The surface covered by this antibody ran across a few strands, along an acidic loop and onto one face of a helix, mixing charged side chains with hydrophobic ones. It belonged to our target, a DUF6894 domain-containing protein from Sphingomonadaceae. Every structure and binding outcome here was predicted by computation, not measured.

The target sequence was: MGRYFFHLRDHTDEMLDPDGVELSGIVEACSVALEAARDTLSHDMKNGVLDLRYRIDVEHAVAGLVHSLPFKQAFSVIELD

The antibody Fv started as: VH: EVQLVQSGAEVKKPGSSVKVSCKASGGIFSDYDISWVRQAPGQGLEWMGVIYPLFGTTNYAQKFQGRVTITADESTSTAYMELSSLRSEDTAVYYCARGLTRGIEPPYWGQGTLVTVSS VL: NFMLTQPHSVSESPGKTVTISCTRSSGSGVIVGVQWYQQRPGSAPTTVIYENSKRPSGVPDRFSGSIDSSSNSASLTISGLKTEDEADYYCQSREIIRNIEVFGGGTKLTVL

The two are predicted to dock like this:
Amino acid sequence: MGRYFFHLRDHTDEMLDPDGVELSGIVEACSVALEAARDTLSHDMKNGVLDLRYRIDVEHAVAGLVHSLPFKQAFSVIELD
Amino acid sequence: EVQLVQSGAEVKKPGSSVKVSCKASGGIFSDYDISWVRQAPGQGLEWMGVIYPLFGTTNYAQKFQGRVTITADESTSTAYMELSSLRSEDTAVYYCARGLTRGIEPPYWGQGTLVTVSS
Amino acid sequence: NFMLTQPHSVSESPGKTVTISCTRSSGSGVIVGVQWYQQRPGSAPTTVIYENSKRPSGVPDRFSGSIDSSSNSASLTISGLKTEDEADYYCQSREIIRNIEVFGGGTKLTVL
Repeated sequence: MGRYFFHLRDHTDEMLDPDGVELSGIVEACSVALEAARDTLSHDMKNGVLDLRYRIDVEHAVAGLVHSLPFKQAFSVIELD
Repeated sequence: EVQLVQSGAEVKKPGSSVKVSCKASGGIFSDYDISWVRQAPGQGLEWMGVIYPLFGTTNYAQKFQGRVTITADESTSTAYMELSSLRSEDTAVYYCARGLTRGIEPPYWGQGTLVTVSS
Repeated sequence: NFMLTQPHSVSESPGKTVTISCTRSSGSGVIVGVQWYQQRPGSAPTTVIYENSKRPSGVPDRFSGSIDSSSNSASLTISGLKTEDEADYYCQSREIIRNIEVFGGGTKLTVL
């Protein structure tokens, strides 16, 4: 329970979430982060790009950083080789 | 008591710009986001963008990127929205709203400003 | 960008209960941070629900809001309908990361 912030970061730059959203807990916050990452990646894929430079950092208003999701960890790659 | 008072109605020609003001009273001006939302006649609400006065940072809807500028003057507790390159489809009531993005407190709305774009 | 879909209109008799839905388009992420606004003709919107289910001071407890994660939707429920509840109702939700706000298309509530 509490307010969670979803920051977009790469090696050098960040787009901080100034608002946050009220969520039931960390399980929901991780789900929100995963779906946001996948939504971004699917849009990029339609343009022929897979940009894996970013991560979503999940901050709880009281506890601070509670989860970090690199974009490369938002999906699985299945190959024959 | 929170109040948002907007400037009066305007009539503009296509290709011109309009700047609407939103004066806030009650509370600390810099504590809250100020959003701009428009409503064309008979249509729904459309979010245009937001300013966070404490830091002067803004975020705009993609549709308005490049045409809208939102600013704030903390000394007068006033936010401004300027929309350039006006077209007839920009005819709408323009609202300012406090707290629409942060969700910590209930959003409060200004009374609206009718902008009519006609040749 | 995602879309929030509301029914165009709903109607119900005084004293009854109505529920207005607000559904986020599939494949576009999770519905979060939902507000509900009431707008009477010629007037500015007023907030009846914020942050999914919270009521502003002065809003009657017959107004309630909820989220259904399985259908990726929010609902505004108005019980004990009164003729003064006749208005347009809009939901609003937030796109995470890009930090933009999206409104539903609005629902006209008619009270018979």

Numbering runs sequentially along each chain, without an antibody scheme. I will call binder residues heavy or light, and any residue without that label is the target's. Each mutant was built on and compared with the baseline, meaning the best design up to that point.

We begin in CDR-L3, with light R94K. The arginine formed a salt bridge with the target's Asp17 and a hydrogen bond to the backbone of Gly20. The swap was predicted to be beneficial and joined the baseline. Lysine paired with Asp19 instead and rested against Val21, so the smaller charged group may have fitted more comfortably beside the acidic loop.

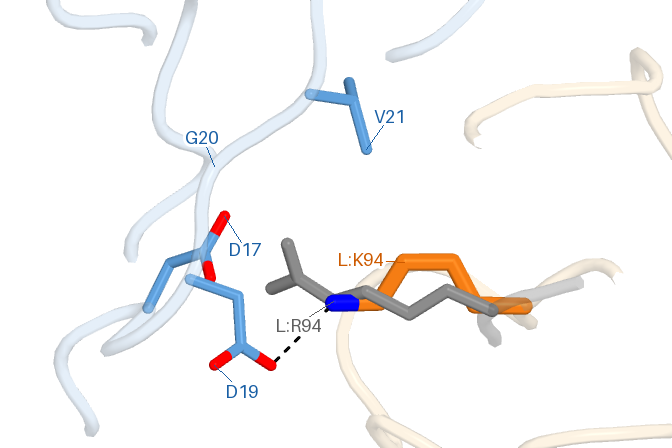
Light R94K is shown with the old side chain in gray, the new one in orange, and target Asp17, Asp19, Gly20 and Val21 in blue. Here and below, any dashes link polar atoms that lie close in one sampled model; the text goes by what most predictions agree on, which may be fewer bonds.

In CDR-H3, heavy R102G replaced an arginine that lay against Asp19 and made a backbone hydrogen bond to Arg3. This was predicted to be deleterious. Glycine only grazed those residues, and light Glu51 lost its hydrogen bond to the Glu22 backbone. The arginine probably both steadied its loop and offset nearby negative charge.

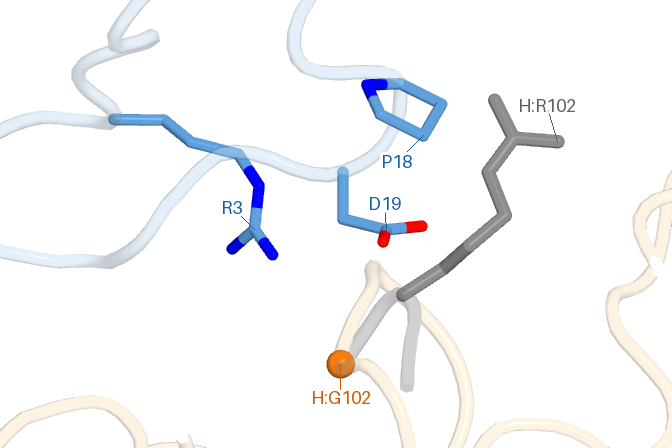
Heavy R102G is shown with target Arg3, Pro18 and Asp19.

Next door, heavy T101S took a methyl group from a threonine that hydrogen-bonded to Asp19. The prediction was neutral, and threonine stayed. Serine kept a hydroxyl but made little contact with Asp19, suggesting that a steady hydrogen bond here was not essential.

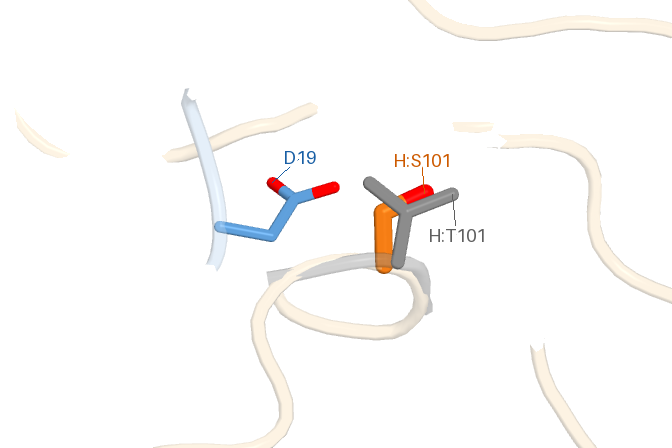
Heavy T101S is shown beside target Asp19.

Over in CDR-L2, light E51I changed a glutamate that formed a salt bridge with Arg3, leaned on Glu22 and hydrogen-bonded to its backbone. The mutant was predicted to be strongly deleterious. Isoleucine preserved only the packing, and hydrogen bonds from heavy Thr101 and heavy Arg102 disappeared too. The glutamate's polar contacts seemed to help position both chains.

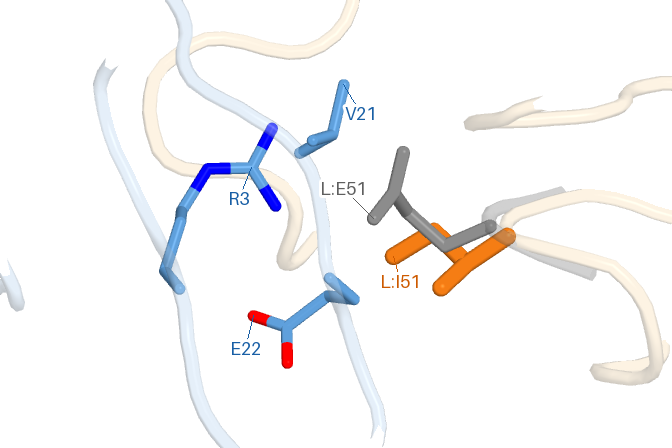
Light E51I appears with target Arg3, Val21 and Glu22.

Heavy Y52N, in CDR-H2, exchanged a tyrosine that covered Pro18 and Asp19 and hydrogen-bonded to the latter. It was predicted to be strongly deleterious. The complex could not be modelled with confidence, so I cannot describe new contacts. Presumably asparagine was too small to replace an aromatic ring lying against proline.

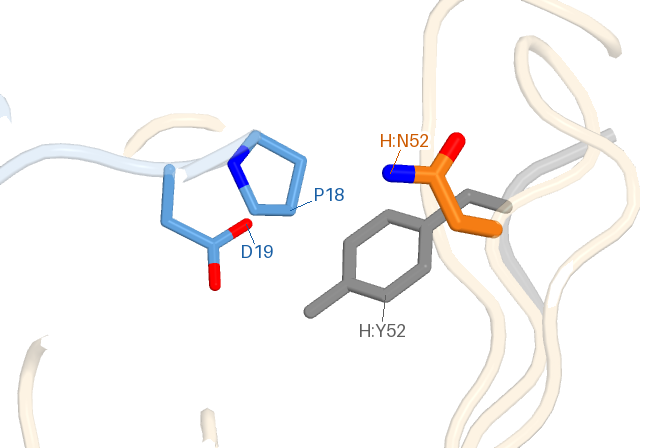
Heavy Y52N is laid onto the earlier design's pose, beside target Pro18 and Asp19.

Now to the helix, where light V30L lengthened a CDR-L1 side chain that touched the target's Val32 and Glu35. This swap was predicted to be beneficial and was carried forward. Leucine held those contacts and also reached Ser31, so the gain plausibly came from covering more of the helix.

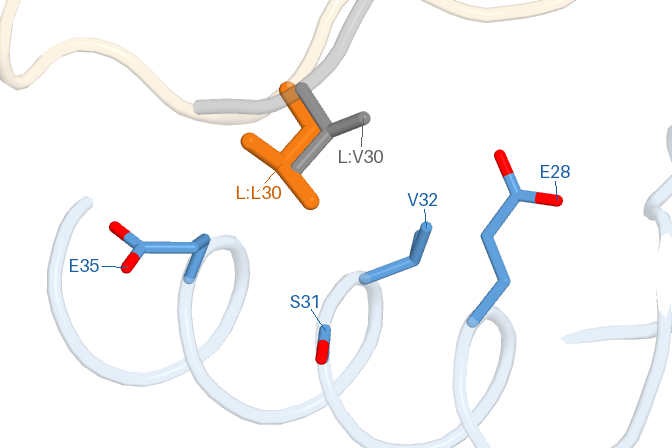
Light V30L appears with target Glu28, Ser31, Val32 and Glu35.

Heavy R102G then returned on this new baseline, where the arginine contacted Arg3 and Asp19 as before and also hydrogen-bonded to the Pro18 backbone. Here the prediction was strongly deleterious. Glycine retained only a glancing contact with Arg3, and the larger penalty may have reflected having more to lose.

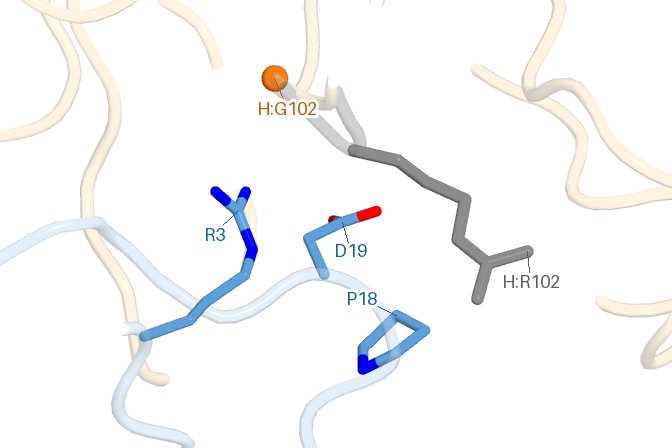
Heavy R102G is drawn alongside target Arg3, Pro18 and Asp19.

The next mutant combined heavy R102G with light K94R, replacing that same arginine along with the lysine that paired with Asp19 and touched Val21. Together they were predicted to be deleterious. Glycine hardly reached Arg3, while light Arg94 went back to Asp17 and the Gly20 backbone. Those contacts apparently could not make up for the losses around Asp19.

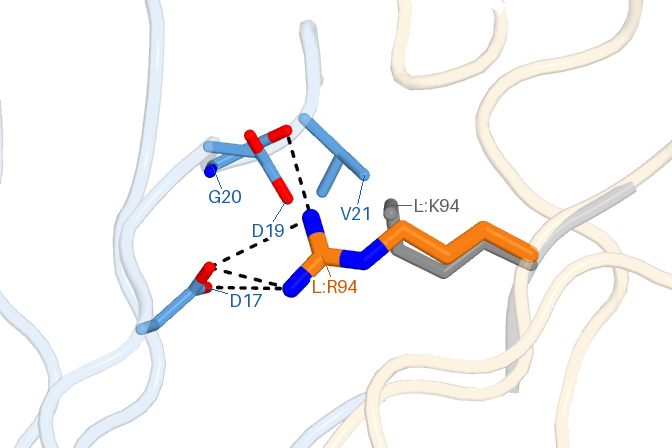
Light K94R from the double mutant is shown with target Asp17, Asp19, Gly20 and Val21.

What about light K94R alone, replacing the lysine against Asp19 and Val21? That was predicted to be strongly deleterious. Arginine touched Val21 and the Gly20 backbone but found no salt bridge, and it sat near Arg3, where repulsion was likely. Its different placement in the double mutant might explain why the pair cost less than either swap alone.

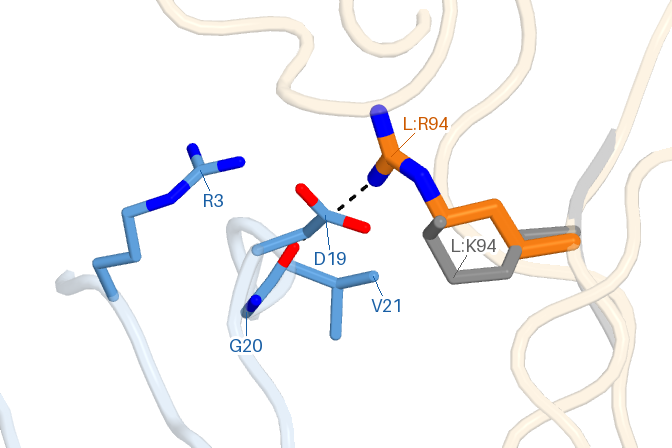
Light K94R is shown with target Arg3, Asp19, Gly20 and Val21.

Heavy F55Y added a hydroxyl to a CDR-H2 phenylalanine that had no consistent contact with the target. The predicted effect was neutral, leaving the baseline unchanged. Tyrosine found no regular partner either, which was probably why it made so little difference.

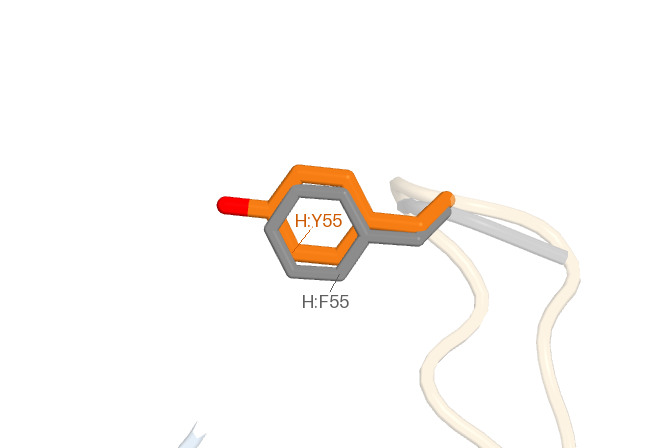
Heavy F55Y is shown with no target residue near enough to draw.

Heavy R102G was next paired with light E101Y in CDR-L3. The arginine contacted Arg3, Pro18 and Asp19, while the glutamate held its negative charge near Asp19. The combination was predicted to be strongly deleterious. Tyrosine hydrogen-bonded to Asp19, but glycine made no lasting contact and heavy Thr101 lost its hydrogen bond. Judging by the single mutant, removing the arginine could account for the damage.

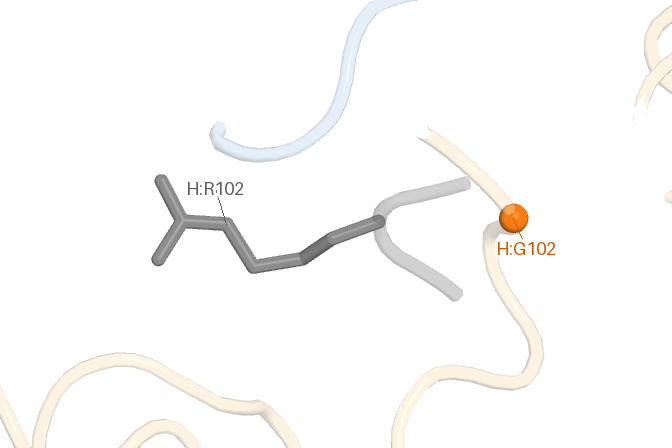
Heavy R102G is shown with the old binder laid onto the new pose and no target residue within drawing range.

Another pairing joined heavy F55Y, at the phenylalanine without a steady partner, to heavy R102G, at the arginine spanning Arg3, Pro18 and Asp19. This mutant was predicted to be strongly deleterious. Tyrosine merely brushed Pro18 and glycine brushed Arg3, so the missing arginine again seemed to dominate.

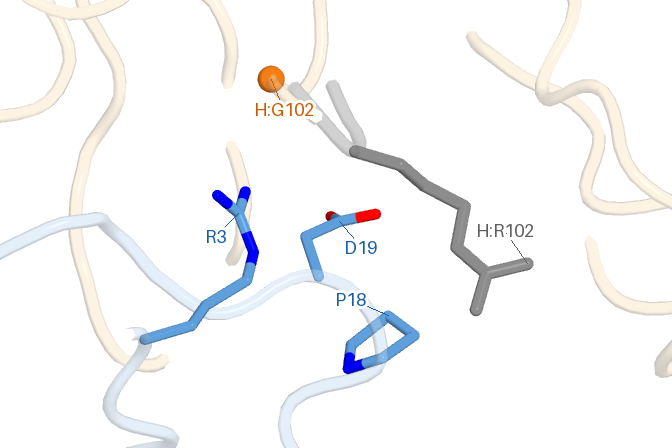
Heavy R102G from this pair appears with target Arg3, Pro18 and Asp19.

Then came heavy D33S with heavy R102G. The aspartate, in CDR-H1, had no stable target contact in the baseline, and the arginine had the contacts just described. The pair was predicted to be neutral and was not kept. Serine stayed clear of the target, but glycine made backbone hydrogen bonds to Arg3 and Asp19, while heavy Tyr52 and heavy Thr101 lost theirs to Asp19. Since the glycine alone had been so costly on this baseline, the serine evidently compensated. Perhaps removing a negative charge made the arginine less necessary near Asp19.

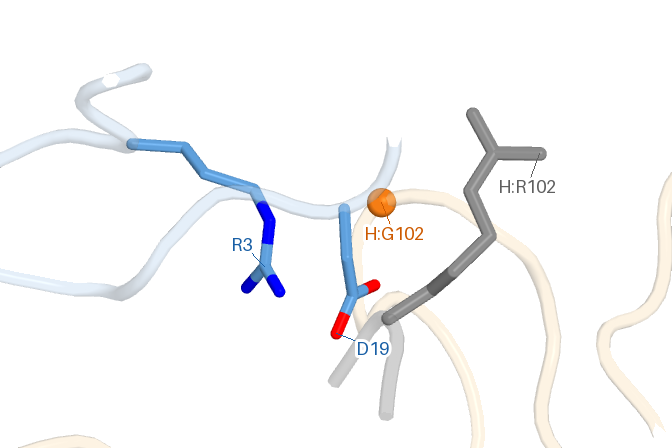
Heavy R102G is shown with target Arg3 and Asp19, the old binder laid onto the new pose.

Heavy F55Y was also combined with light E101Y, changing the phenylalanine that stood off the target and the glutamate near Asp19. This mutant was predicted to be beneficial and became the baseline. Light Tyr101 hydrogen-bonded to Asp19, while heavy Tyr55 still had no steady partner. Light Lys94 moved its salt bridge to Asp17, light Asn99 also met Asp17, and light Ile96 reached the target's Val32, although heavy Arg102 came off Asp19. Because heavy F55Y alone had been neutral, the likelier cause was light E101Y, trading repulsion for a hydrogen bond.

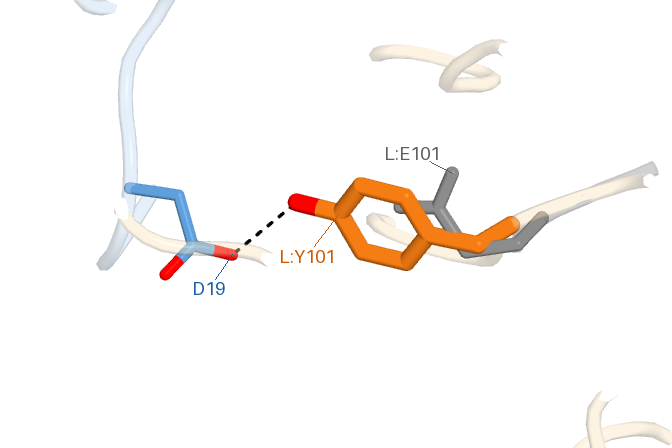
Light E101Y is shown beside target Asp19.

Back in CDR-L1, light S28K put a positive charge in place of a serine that just skimmed Asp39. The swap was predicted to be neutral, and serine remained. Lysine formed no salt bridge with Asp39 and ended up near the target's Lys46, whose like charge may have cancelled any attraction.

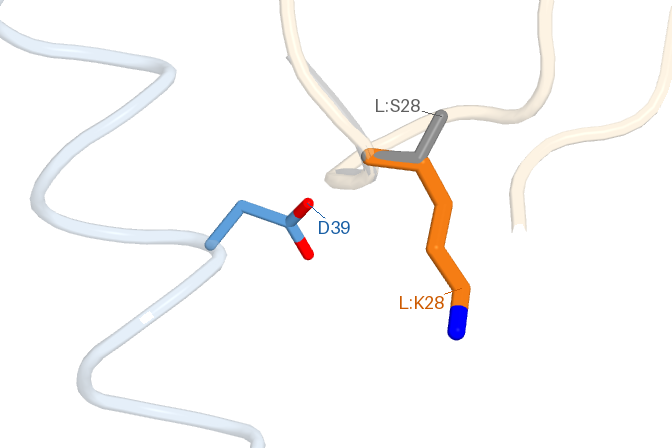
Light S28K is drawn with target Asp39.

Heavy T101V kept the threonine's shape but put a methyl in place of the hydroxyl, at a position that hydrogen-bonded to Asp19. The prediction was deleterious. Valine pressed against Asp19 without that bond. Since serine had been tolerated, the trouble was probably a nonpolar group crowding a carboxylate, more than the lost bond itself.

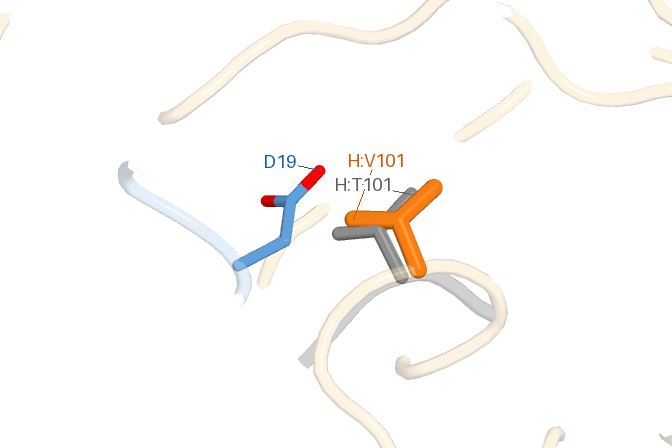
Heavy T101V appears beside target Asp19.

Light G33V added a branched side chain to a CDR-L1 glycine that lightly touched Val21. It was predicted to be strongly deleterious. The valine did pack against Val21, but light Val32 lost that contact and light Glu51 let go of Glu22. Despite some new contacts in CDR-L3, the added bulk seemed to push its neighbours off the strand.

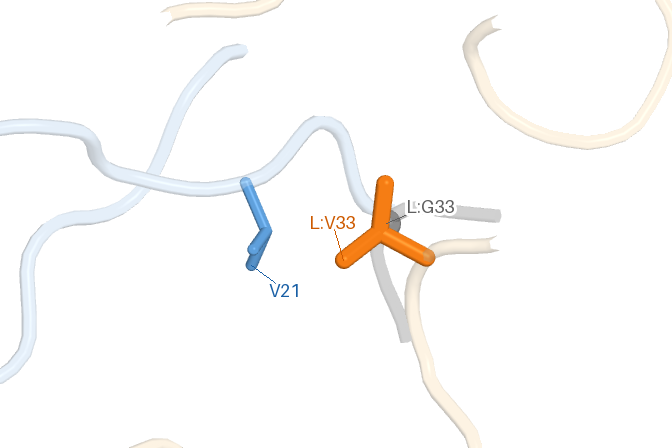
Light G33V is shown with target Val21.

In CDR-L2, light N52Y enlarged an asparagine that scarcely reached Glu22. This was predicted to be neutral and was not carried forward. Tyrosine lay against Met1 and Glu22 and hydrogen-bonded to the Glu22 backbone. The contacts did not explain why these additions brought no gain.

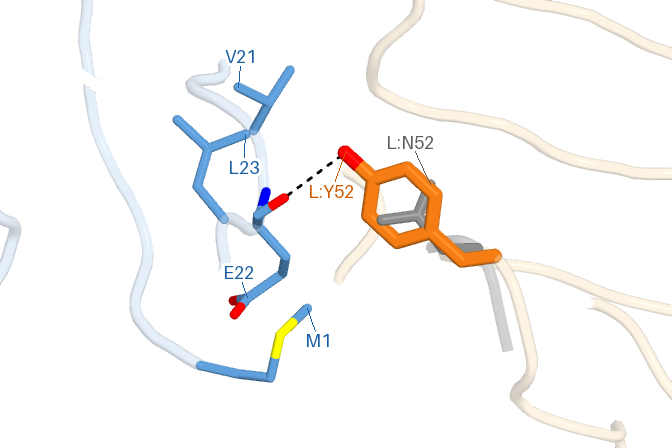
Light N52Y appears with target Met1, Val21, Glu22 and Leu23.

That left the best design carrying light V30L, light R94K, light E101Y and heavy F55Y, the last possibly just a passenger. Together these swaps were predicted to be strongly beneficial relative to the start, and the interface was modelled with confidence.

Its sequence was: VH: EVQLVQSGAEVKKPGSSVKVSCKASGGIFSDYDISWVRQAPGQGLEWMGVIYPLYGTTNYAQKFQGRVTITADESTSTAYMELSSLRSEDTAVYYCARGLTRGIEPPYWGQGTLVTVSS VL: NFMLTQPHSVSESPGKTVTISCTRSSGSGLIVGVQWYQQRPGSAPTTVIYENSKRPSGVPDRFSGSIDSSSNSASLTISGLKTEDEADYYCQSKEIIRNIYVFGGGTKLTVL

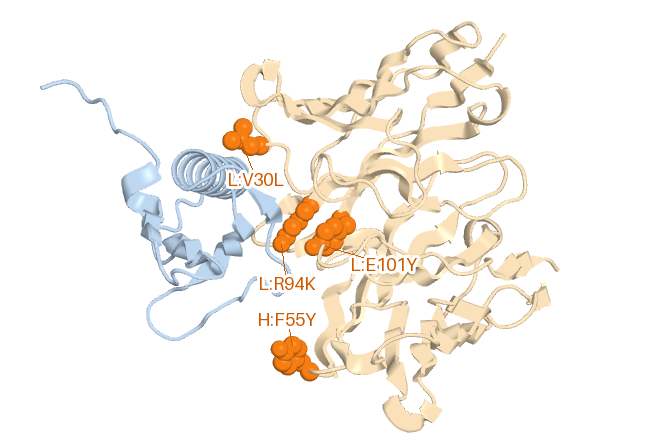
The whole final complex is shown with the target in pale blue, the binder in pale orange, and side chains that differ from the start as orange spheres.

So what did this target want from a binder? Along the acidic loop from Asp17 to Asp19, the predictions favored hydroxyl groups and a well-placed positive charge: tyrosine at heavy 52 and light 101, threonine or serine at heavy 101, and lysine at light 94. Toward Arg3 and Glu22, they favored glutamate at light 51 and arginine at heavy 102, where glycine was tolerated only alongside heavy D33S.

Across the helix and neighbouring strands, the modelled interface relied on aliphatic side chains, with leucine preferred to valine at light 30. Light Val32, light Ile96 and light Ile97 covered a patch formed by the target's Phe6, Leu8, Val21, Val32, Ala36 and Ile56, though those binder positions were never varied.

The predictions argued against an acid at light 101 or a nonpolar side chain at heavy 101, both facing Asp19. They also disfavored arginine at light 94, added bulk at light Gly33, and giving up either the ring at heavy 52 or the charge at light 51.